# Reading a minibinder interface on a deoxyhypusine synthase-like protein

On the deoxyhypusine synthase-like protein of Chlorobaculum parvum lies a surface where helices bearing both greasy and charged side chains meet loops rich in acidic ones. An 86-residue helical minibinder covers this patch. None of the binders here has been made or assayed, so every structure and binding effect is a prediction.

Target sequence: MEERSMQKAGFLKEPIKHIGITKHNVVPMVEEMADMAFQARNLARAASIVDLMQKDKECAVILTLAGSLISAGLKQVIIDMLEHNMVDAIVSTGANIVDQDFFEALGFKHWKGSQFADDSELRELAIDRIYDTYIDEDELRVCDDTMAIIANSMQPGAYSSREFIVEMGKYIEEKGLDKNSIVYKAYEKGVPIFCPAFSDCSAGFGLVHHQWNNPDNHVSIDSVKDFRELTKIKIENDKTGIFMIGGGVPKNFTQDIVVAAEVLGYEDVSMHTYAVQITVADERDGALSGSTLKEASSWGKVDTVYEQMVFAEATVAMPLIAGYAYHKRNWEGRPERNFNAMLDAKPVNA

Starting binder: SERYRRAKEAIRLAEKAEQEAILSIQMMVKDDEEKQRLMAEAERNLRLELMDLARDELGDEDLYYYFRDNPELTNRQMRRAILRRR

A model of the two together, with the target as the first chain:
């Protein structure tokens, strides 16, 4: 009890701090990378494409988030982009949004640790580890419980994850919590956040408890509604740019809205005009040999010169690419799209 | 139809040529005013090519004159109009 709490506090001492993109002008460095080789040149080309997304005032920008990004110190990069109207919609894993961003909004922290830690000792102390980062498992349970509290306060019915995440933003405001949060800033700006696999995170644990205690009448998450809502954004915004951090479900979900629009009878909807992906995944891991550019083109989802993959780890690459676009300042004058208002005003049918 | 497929491929190639010009200008030209002028020229070149595609690939002279007479149409709007002529 008190002895275990003192042992736990010995591990949870130095918080992870978040890097922003407004303080350091990386433009000269990234411009020099354009004449280098390998991933440096790819990074410079990707940064130019993200800047073109900003210049193109007809382009809706969709940011996709996979992997452990907020726990790694990238929260402020995304908040800076939201605050400066550089992103119009977010598609994310639940872990980034609920387990990490909302977790920090509750007042909890991610902690510097060691990738070489004794995991048996950490488990005994209820400490979770992501590589070299520690998380208090007891505080994650508070995050789970808070999801149930929010669900209990809502009218029973089926909601998209987007709609539930808006309620999380309202909760931050109503309880006077930490507004330096992706969830809160997106809510404030009217930027939708979609988590297609929303049950695969702390929200799932909170919601399963909510439904268990309310078996006949409860909140349900309708992931098909998330797909319909994001597809409606594509139908209403012919020009789109996708800035992908990692891959997984958020990437696939976002790429597939072009196909979904065709399924709904919108045959003249364009493929994504701009596509940048940061990933450590090697294309040689798949059954397909050859070029990653051909893979996206062959699926009929992206067919553009404005595409670039950067094979680098996100905590290194994302601040440089986003920082470049921020300091080029071509985001100035972009319309505020407020897609939450559009989606709330009408049913998601045509 | 064969005309529609030819027009669609011709548009795809024209748009890719513009995109290559735009990205090259973005990465290689340092002066913002020169960059803006060159990008505007690339956009105008695509516009002229889309006008020609309406007449030459679709055989649609009415659409060609419609584009000529409506200079406020964006390249995106012109592309969409061409593709709807099936």
């Amino acid at each position: 009890m008190e002895e275990r709490s003192m042992q736990k506090a010995g591990f949870l001492k130095e918080p992870i701090k978040h890097i922003g993109i407004t303080k350091h002008n990386v433009v000269p460095m990234v411009e020099e990378m354009a004449d280098m080789a390998f991933q440096a040149r790819n990074l410079a080309r990707a940064a130019s494409i993200v800047d073109l997304m900003q210049k193109d005032k007809e382009c809706a920008v969709i940011l996709t988030l996979a992997g452990s990004l907020i726990s790694a110190g990238l929260k402020q990069v995304i908040i800076d982009m939201l605050e400066h109207n550089m992103v119009d919609a977010i598609v994310s894993t639940g872990a980034n949004i609920v387990d990490q961003d909302f977790f920090e909004a509750l007042g909890f922290k991610h902690w510097k640790g060691s990738q070489f830690a004794d995991d048996s000792e950490l488990r005994e102390l209820a400490i979770d580890r992501i590589y070299d980062t520690y998380i208090d498992e007891d505080e994650l349970r508070v995050c789970d419980d808070t999801m149930a509290i929010i669900a209990n306060s809502m009218q029973p019915g089926a909601y998209s994850s987007r709609e539930f995440i808006v309620e999380m933003g309202k909760y931050i405001e109503e309880k006077g919590l930490d507004k330096n949060s992706i969830v809160y800033k997106a809510y404030e700006k009217g930027v939708p956040i979609f988590c297609p696999a929303f049950s695969d995170c702390s929200a799932g644990f909170g919601l399963v408890h909510h439904q268990w205690n309310n078996p006949d009448n409860h909140v349900s998450i309708d992931s098909v509604k998330d797909f319909r809502e994001l597809t409606k954004i594509k139908i209403e915004n012919d020009k789109t740019g996708i800035f992908m951090i990692g891959g997984g479900v958020p990437k696939n979900f976002t790429q597939d809205i072009v196909v979904a629009a065709e399924v709904l009878g919108y045959e003249d909807v364009s493929m994504h005009t701009y596509a940048v992906q940061i990933t450590v995944a090697d294309e040689r891991d798949g059954a397909l040999s050859g070029s990653t550019l051909k893979e996206a083109s062959s699926w009929g989802k992206v067919d553009t010169v404005y595409e670039q993959m950067v094979f680098a780890e996100a905590t290194v690459a994302m601040p440089l690419i986003a920082g470049y676009a921020y300091h080029k300042r071509n985001w100035e004058g972009r319309p505020e799209r407020n897609f939450n208002a559009m989606l709330d005003a009408k049913p998601v049918n045509a | 139809s064969e005309r529609y497929r030819r027009a669609k491929e011709a548009i795809r190639l024209a748009e890719k040529a513009e995109q290559e010009a735009i990205l090259s200008i973005q990465m290689m030209v340092k002066d913002d005013e020169e960059k803006q002028r060159l990008m505007a020229e690339a956009e105008r070149n695509l516009r002229l090519e889309l006008m020609d595609l309406a007449r030459d690939e679709l055989g649609d002279e009415d659409l060609y004159y419609y584009f000529r007479d409506n200079p406020e149409l964006t390249n995106r709007q012109m592309r969409r109009a061409i593709l709807r002529r099936r």

Each design edits the template, meaning the best binder so far, and is judged against it.

## Q19→L

Q: Does Q19→L damage binding to the target?

A: It does; predicted binding suffers badly. In the binder's first helix, Q19 hydrogen-bonds to target T304 and the backbone of V305 while resting against V305 and Y306. Leucine's side chain cannot make those bonds, which may explain why the variant finds no reliable binding position.

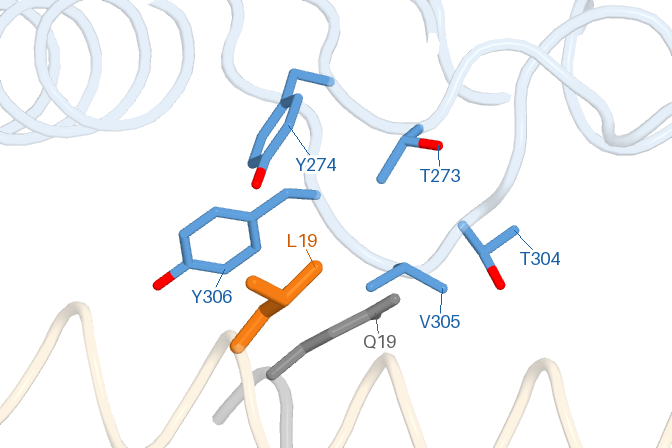
Q19→L near T304, V305 and Y306, with the old side chain gray, the new one orange and target residues blue. The close-ups each come from a single predicted structure, whose polar contacts are dashed; some don't hold up in repeat predictions, and the text doesn't count them.

## R80→Y

Q: Is the R80→Y variant a weaker or stronger partner?

A: Neither, by prediction, so the template stays. R80, in the binder's fourth helix, forms salt bridges with target D238 and D268, whereas tyrosine only grazes D268. Binder R84 also loses its bridge to D268, suggesting that these charge pairs contribute little.

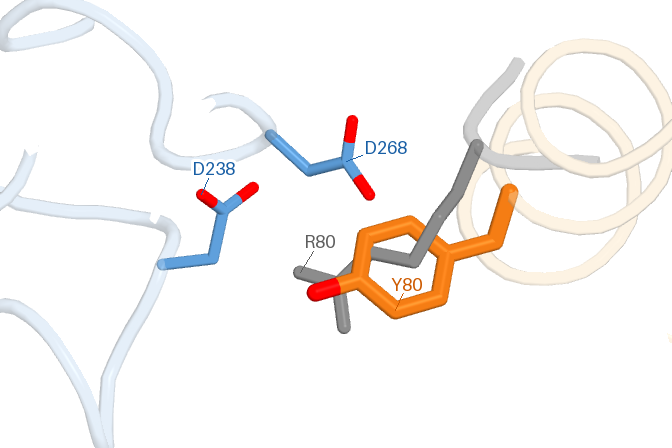
R80→Y beside target D238 and D268.

## Q26→K

Q: Would you expect Q26→K to destabilise the complex?

A: Yes, the modelled complex is greatly destabilised. Q26, on the binder's first helix, lies against target S48 and L52 and hydrogen-bonds to D51. Lysine might seem a natural partner for that aspartate, but no convincing arrangement emerges. Repulsion from nearby target K55 is one possible reason.

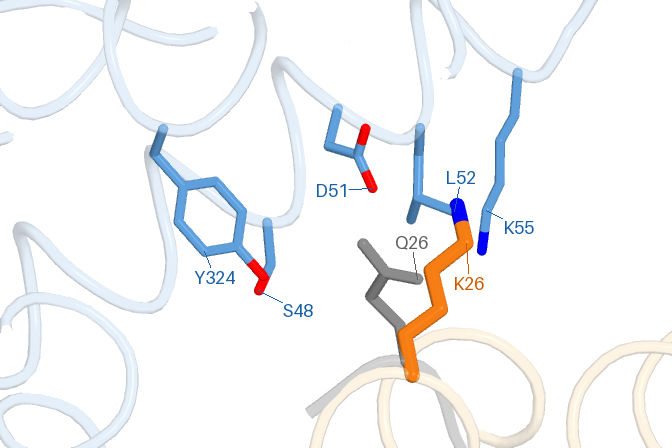
Q26→K overlaid on the template's pose, near target S48, D51, L52 and K55.

## K16→Q

Q: Up, down or flat: where does K16→Q send binding?

A: Far down, in the prediction. K16, also on the first helix, touches target D303 and V305 and forms a salt bridge with D303. With neutral glutamine the binder cannot be placed with confidence, hinting that the charge helps anchor it.

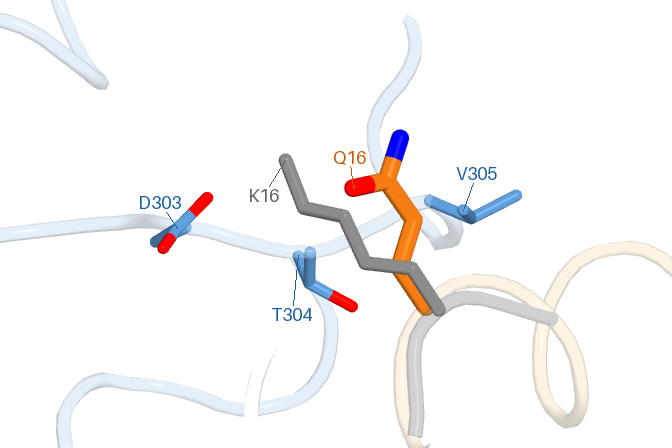
K16→Q overlaid on the template's pose, near target D303 and V305.

## R76→T

Q: Does R76→T harm binding?

A: It doesn't; computed binding improves greatly, and this design becomes the template. On the fourth helix, R76 bridges to target D238, hydrogen-bonds to its backbone and to S270, and leans on K239. Threonine still touches D238 and finds a hydrogen bond to target E58.

Binder T74 now bonds to E58 too, and binder R79 takes over the D238 salt bridge. The smaller side chain plausibly lets its neighbours settle into a better fit.

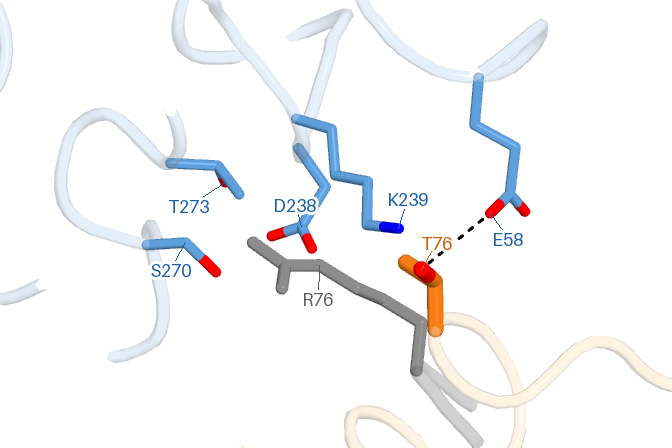
R76→T among target E58, D238, K239 and S270.

## K16→I

Q: Does K16→I make a weaker or stronger partner?

A: Much weaker, the prediction says. Lysine's salt bridge to target D303 disappears, and isoleucine scarcely reaches D303 or V305. New contacts from binder M27 to target A34 and binder R80 to target D268 do not compensate. Both a polar and a greasy replacement fare poorly, pointing to a need for lysine's charge and reach.

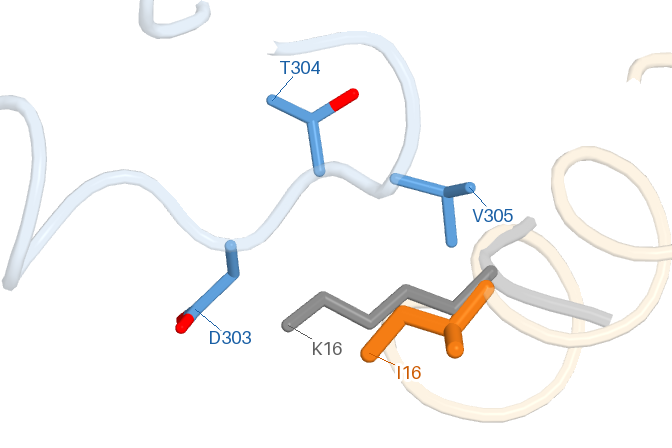
K16→I beside target D303, T304 and V305.

## T76→I

Q: Should T76→I destabilise the complex?

A: Yes, it is predicted to be less stable. Isoleucine keeps threonine's contact with target D238 and adds K239, but loses the hydrogen bond to E58. Since both side chains branch in the same way, the hydroxyl looks like the useful feature.

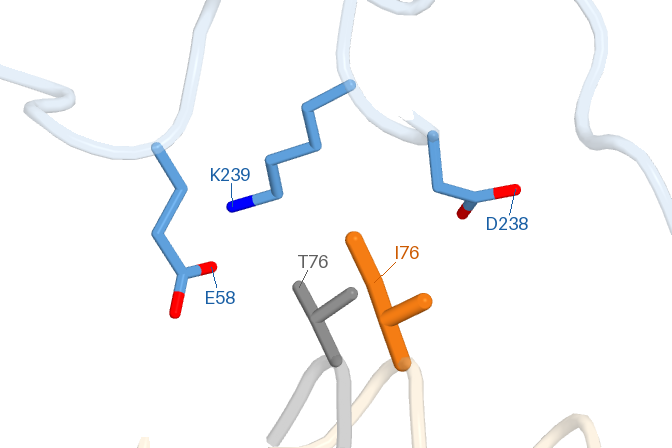
T76→I near target E58, D238 and K239.

## S24→D

Q: Is binding up, down or flat with S24→D?

A: Flat, as modelled. Neither serine nor aspartate makes lasting contact with the target from this first-helix position. Binder Q26 gains a hydrogen bond to the backbone of target S48 without evident benefit, and the edit is left behind.

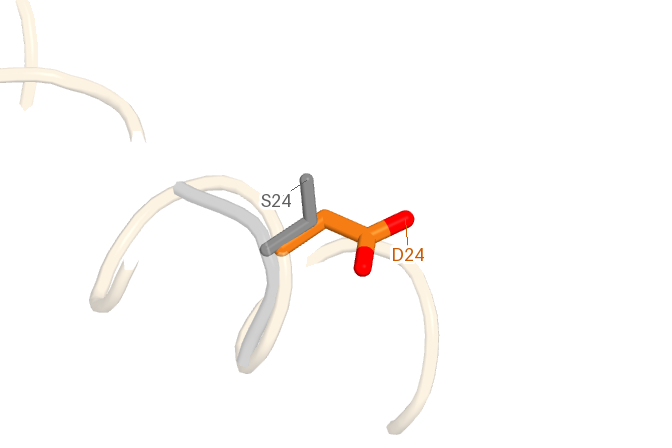
S24→D, with no target residue near enough to draw.

## D32→E

Q: Does D32→E damage binding?

A: It doesn't; predicted binding holds steady. D32, in the binder's second helix, has no stable partner, while the longer glutamate forms a salt bridge with target K328. Such pairs often barely repay the cost of shedding water, which may apply here. The template keeps D32.

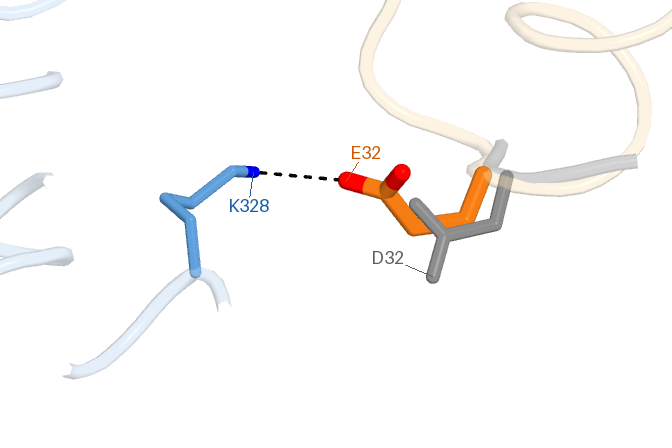
D32→E beside target K328.

## I22→Y, T76→R and M78→V

Q: Do I22→Y, T76→R and M78→V together give a weaker or stronger partner?

A: A far weaker one is predicted, with no dependable binding geometry. In the template, first-helix I22 nestles against target L52 and Y306, T76 bonds to target E58, and fourth-helix M78 makes no steady contact. Restoring arginine undoes an earlier gain and tyrosine may crowd its site, but the blame cannot be apportioned.

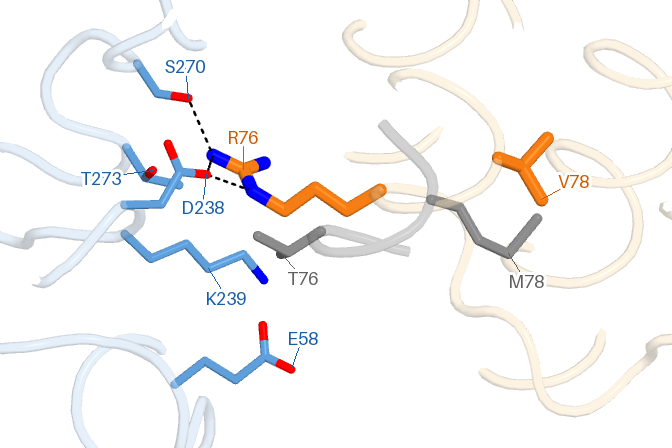
T76→R and M78→V, with target E58, D238, K239 and S270.

## I22→Y, M39→Q and R86→K

Q: Would you expect I22→Y, M39→Q and R86→K to destabilise the complex?

A: Yes, computed stability drops sharply. Y22 keeps target L52 but loses Y306. On the second helix, Q39 turns a faint touch on target K55 into a hydrogen bond, while at the binder's tail K86 merely brushes target E267, where arginine forms a salt bridge. Binder Q26 also loses its hold on target S48 and D51.

I22→Y appears in both of these combinations, making it a suspect, though neither isolates it.

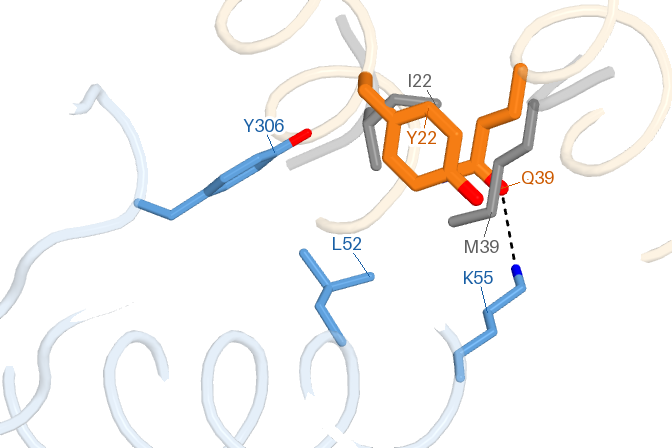
I22→Y and M39→Q near target L52, K55 and Y306.

## T74→K

Q: Up, down or flat: what does T74→K do to binding?

A: Steeply down, by prediction. From a binder loop, T74 sits against target E58 and hydrogen-bonds to it. Lysine offers a complementary charge, yet the variant has no trustworthy docked position. A short side chain with a well-placed hydroxyl may matter more than charge here.

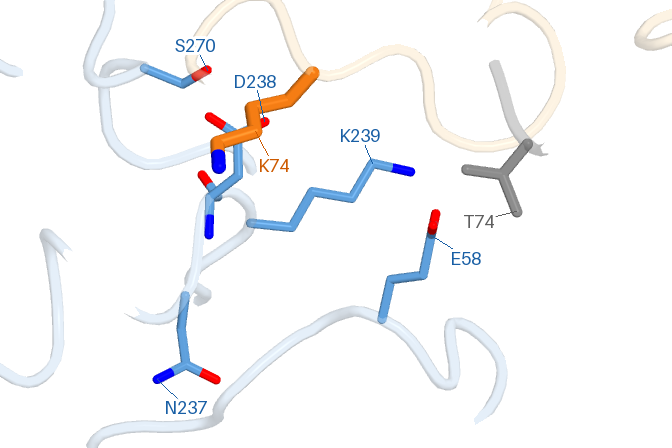
T74→K overlaid on the template's pose, near target E58, D238 and K239.

## Q26→Y

Q: Does Q26→Y hurt binding?

A: It doesn't; modelled binding improves, making this the new template. Tyrosine preserves glutamine's contacts with target S48 and L52 and its hydrogen bond to D51. It adds packing against D51 and a hydrogen bond to target Y324, while binder M27 gains contact with S48. Unlike lysine, it offers a broad ring with an uncharged polar tip, which seems to suit this mixed surface.

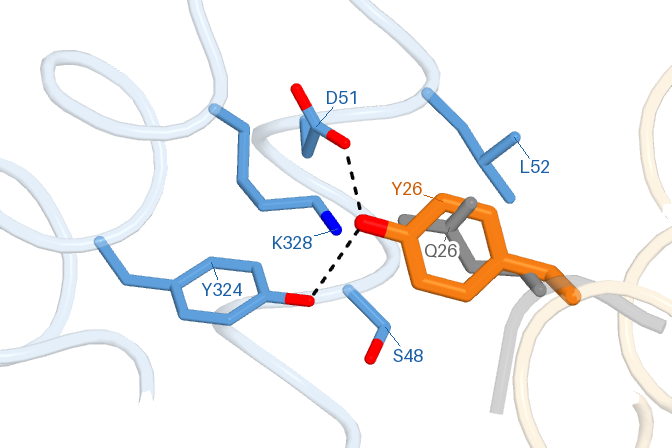
Q26→Y among target S48, D51, L52 and Y324.

## R12→L

Q: Is the R12→L variant a weaker or stronger partner?

A: Apparently neither, as computed, so R12 stays. This first-helix arginine forms a salt bridge with target D303, which leucine only skims. Binder K16 pairs with the same aspartate and tolerates neither of its replacements, so similar-looking contacts can differ greatly in worth.

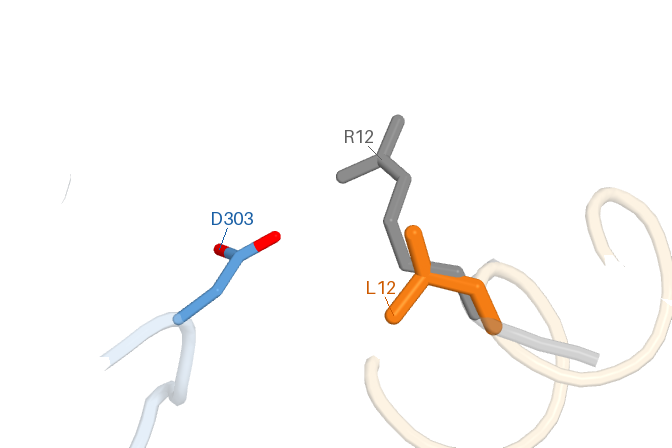
R12→L beside target D303.

## R5→D, M28→G and Q36→E

Q: Are R5→D, M28→G and Q36→E likely to destabilise the complex?

A: No, the complex is predicted to be more stable, and all three carry forward. First-helix positions 5 and 28 make no steady target contact before or after. On the second helix, E36 replaces glutamine's hydrogen bond to target K55 with a salt bridge, while binder R79 loses a bond to the backbone of target D268. The new charge pair is a tempting explanation, but no design tests it alone.

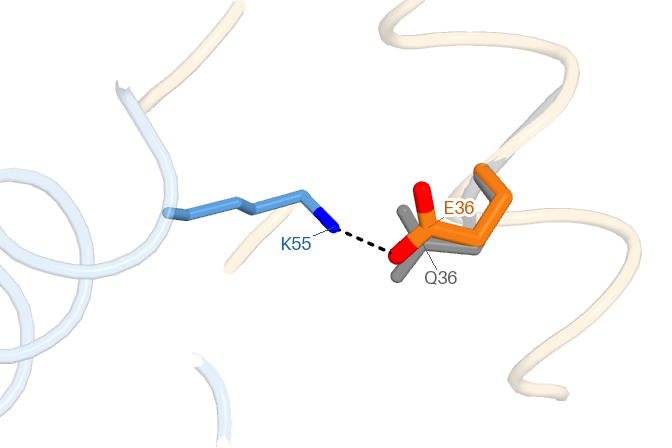
Q36→E beside target K55.

## What this target wants

The best design carries R5→D, Q26→Y, M28→G, Q36→E and R76→T. It is predicted to bind far better than the start, with a confidently modelled interface.

Final binder: SERYDRAKEAIRLAEKAEQEAILSIYMGVKDDEEKERLMAEAERNLRLELMDLARDELGDEDLYYYFRDNPELTNTQMRRAILRRR

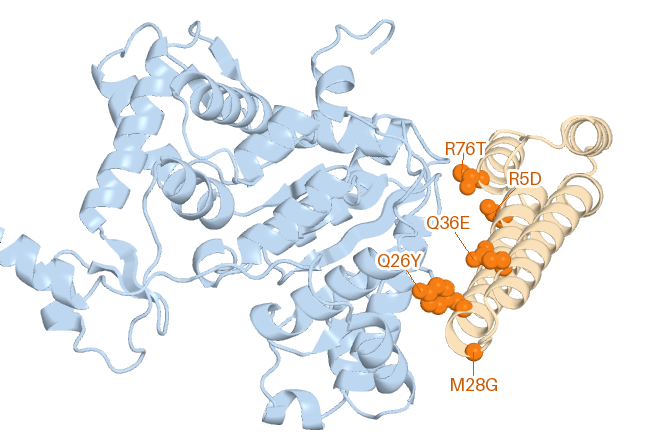
The final complex, with the target pale blue, the binder pale orange and side chains that differ from the start as orange spheres.

Along the binder's first helix, the predictions favor lysine at 16 for target D303, glutamine at 19 for target T304 and V305, and tyrosine at 26 for target D51 and Y324. Isoleucine at 22 against target L52 and Y306, and glutamate at 36 facing target K55, are reasonable choices supported only by combined edits. At binder positions 74 and 76, the predictions favor small hydroxyl-bearing side chains that share target E58.

Binder positions 12, 24, 32 and 80 tolerate the replacements tried. The edits to avoid, on these predictions, are those that remove the charge at 16, strip the hydrogen bonding from 19 or 76, or put a long positive side chain at 26, 74 or 76, however inviting the nearby acids look.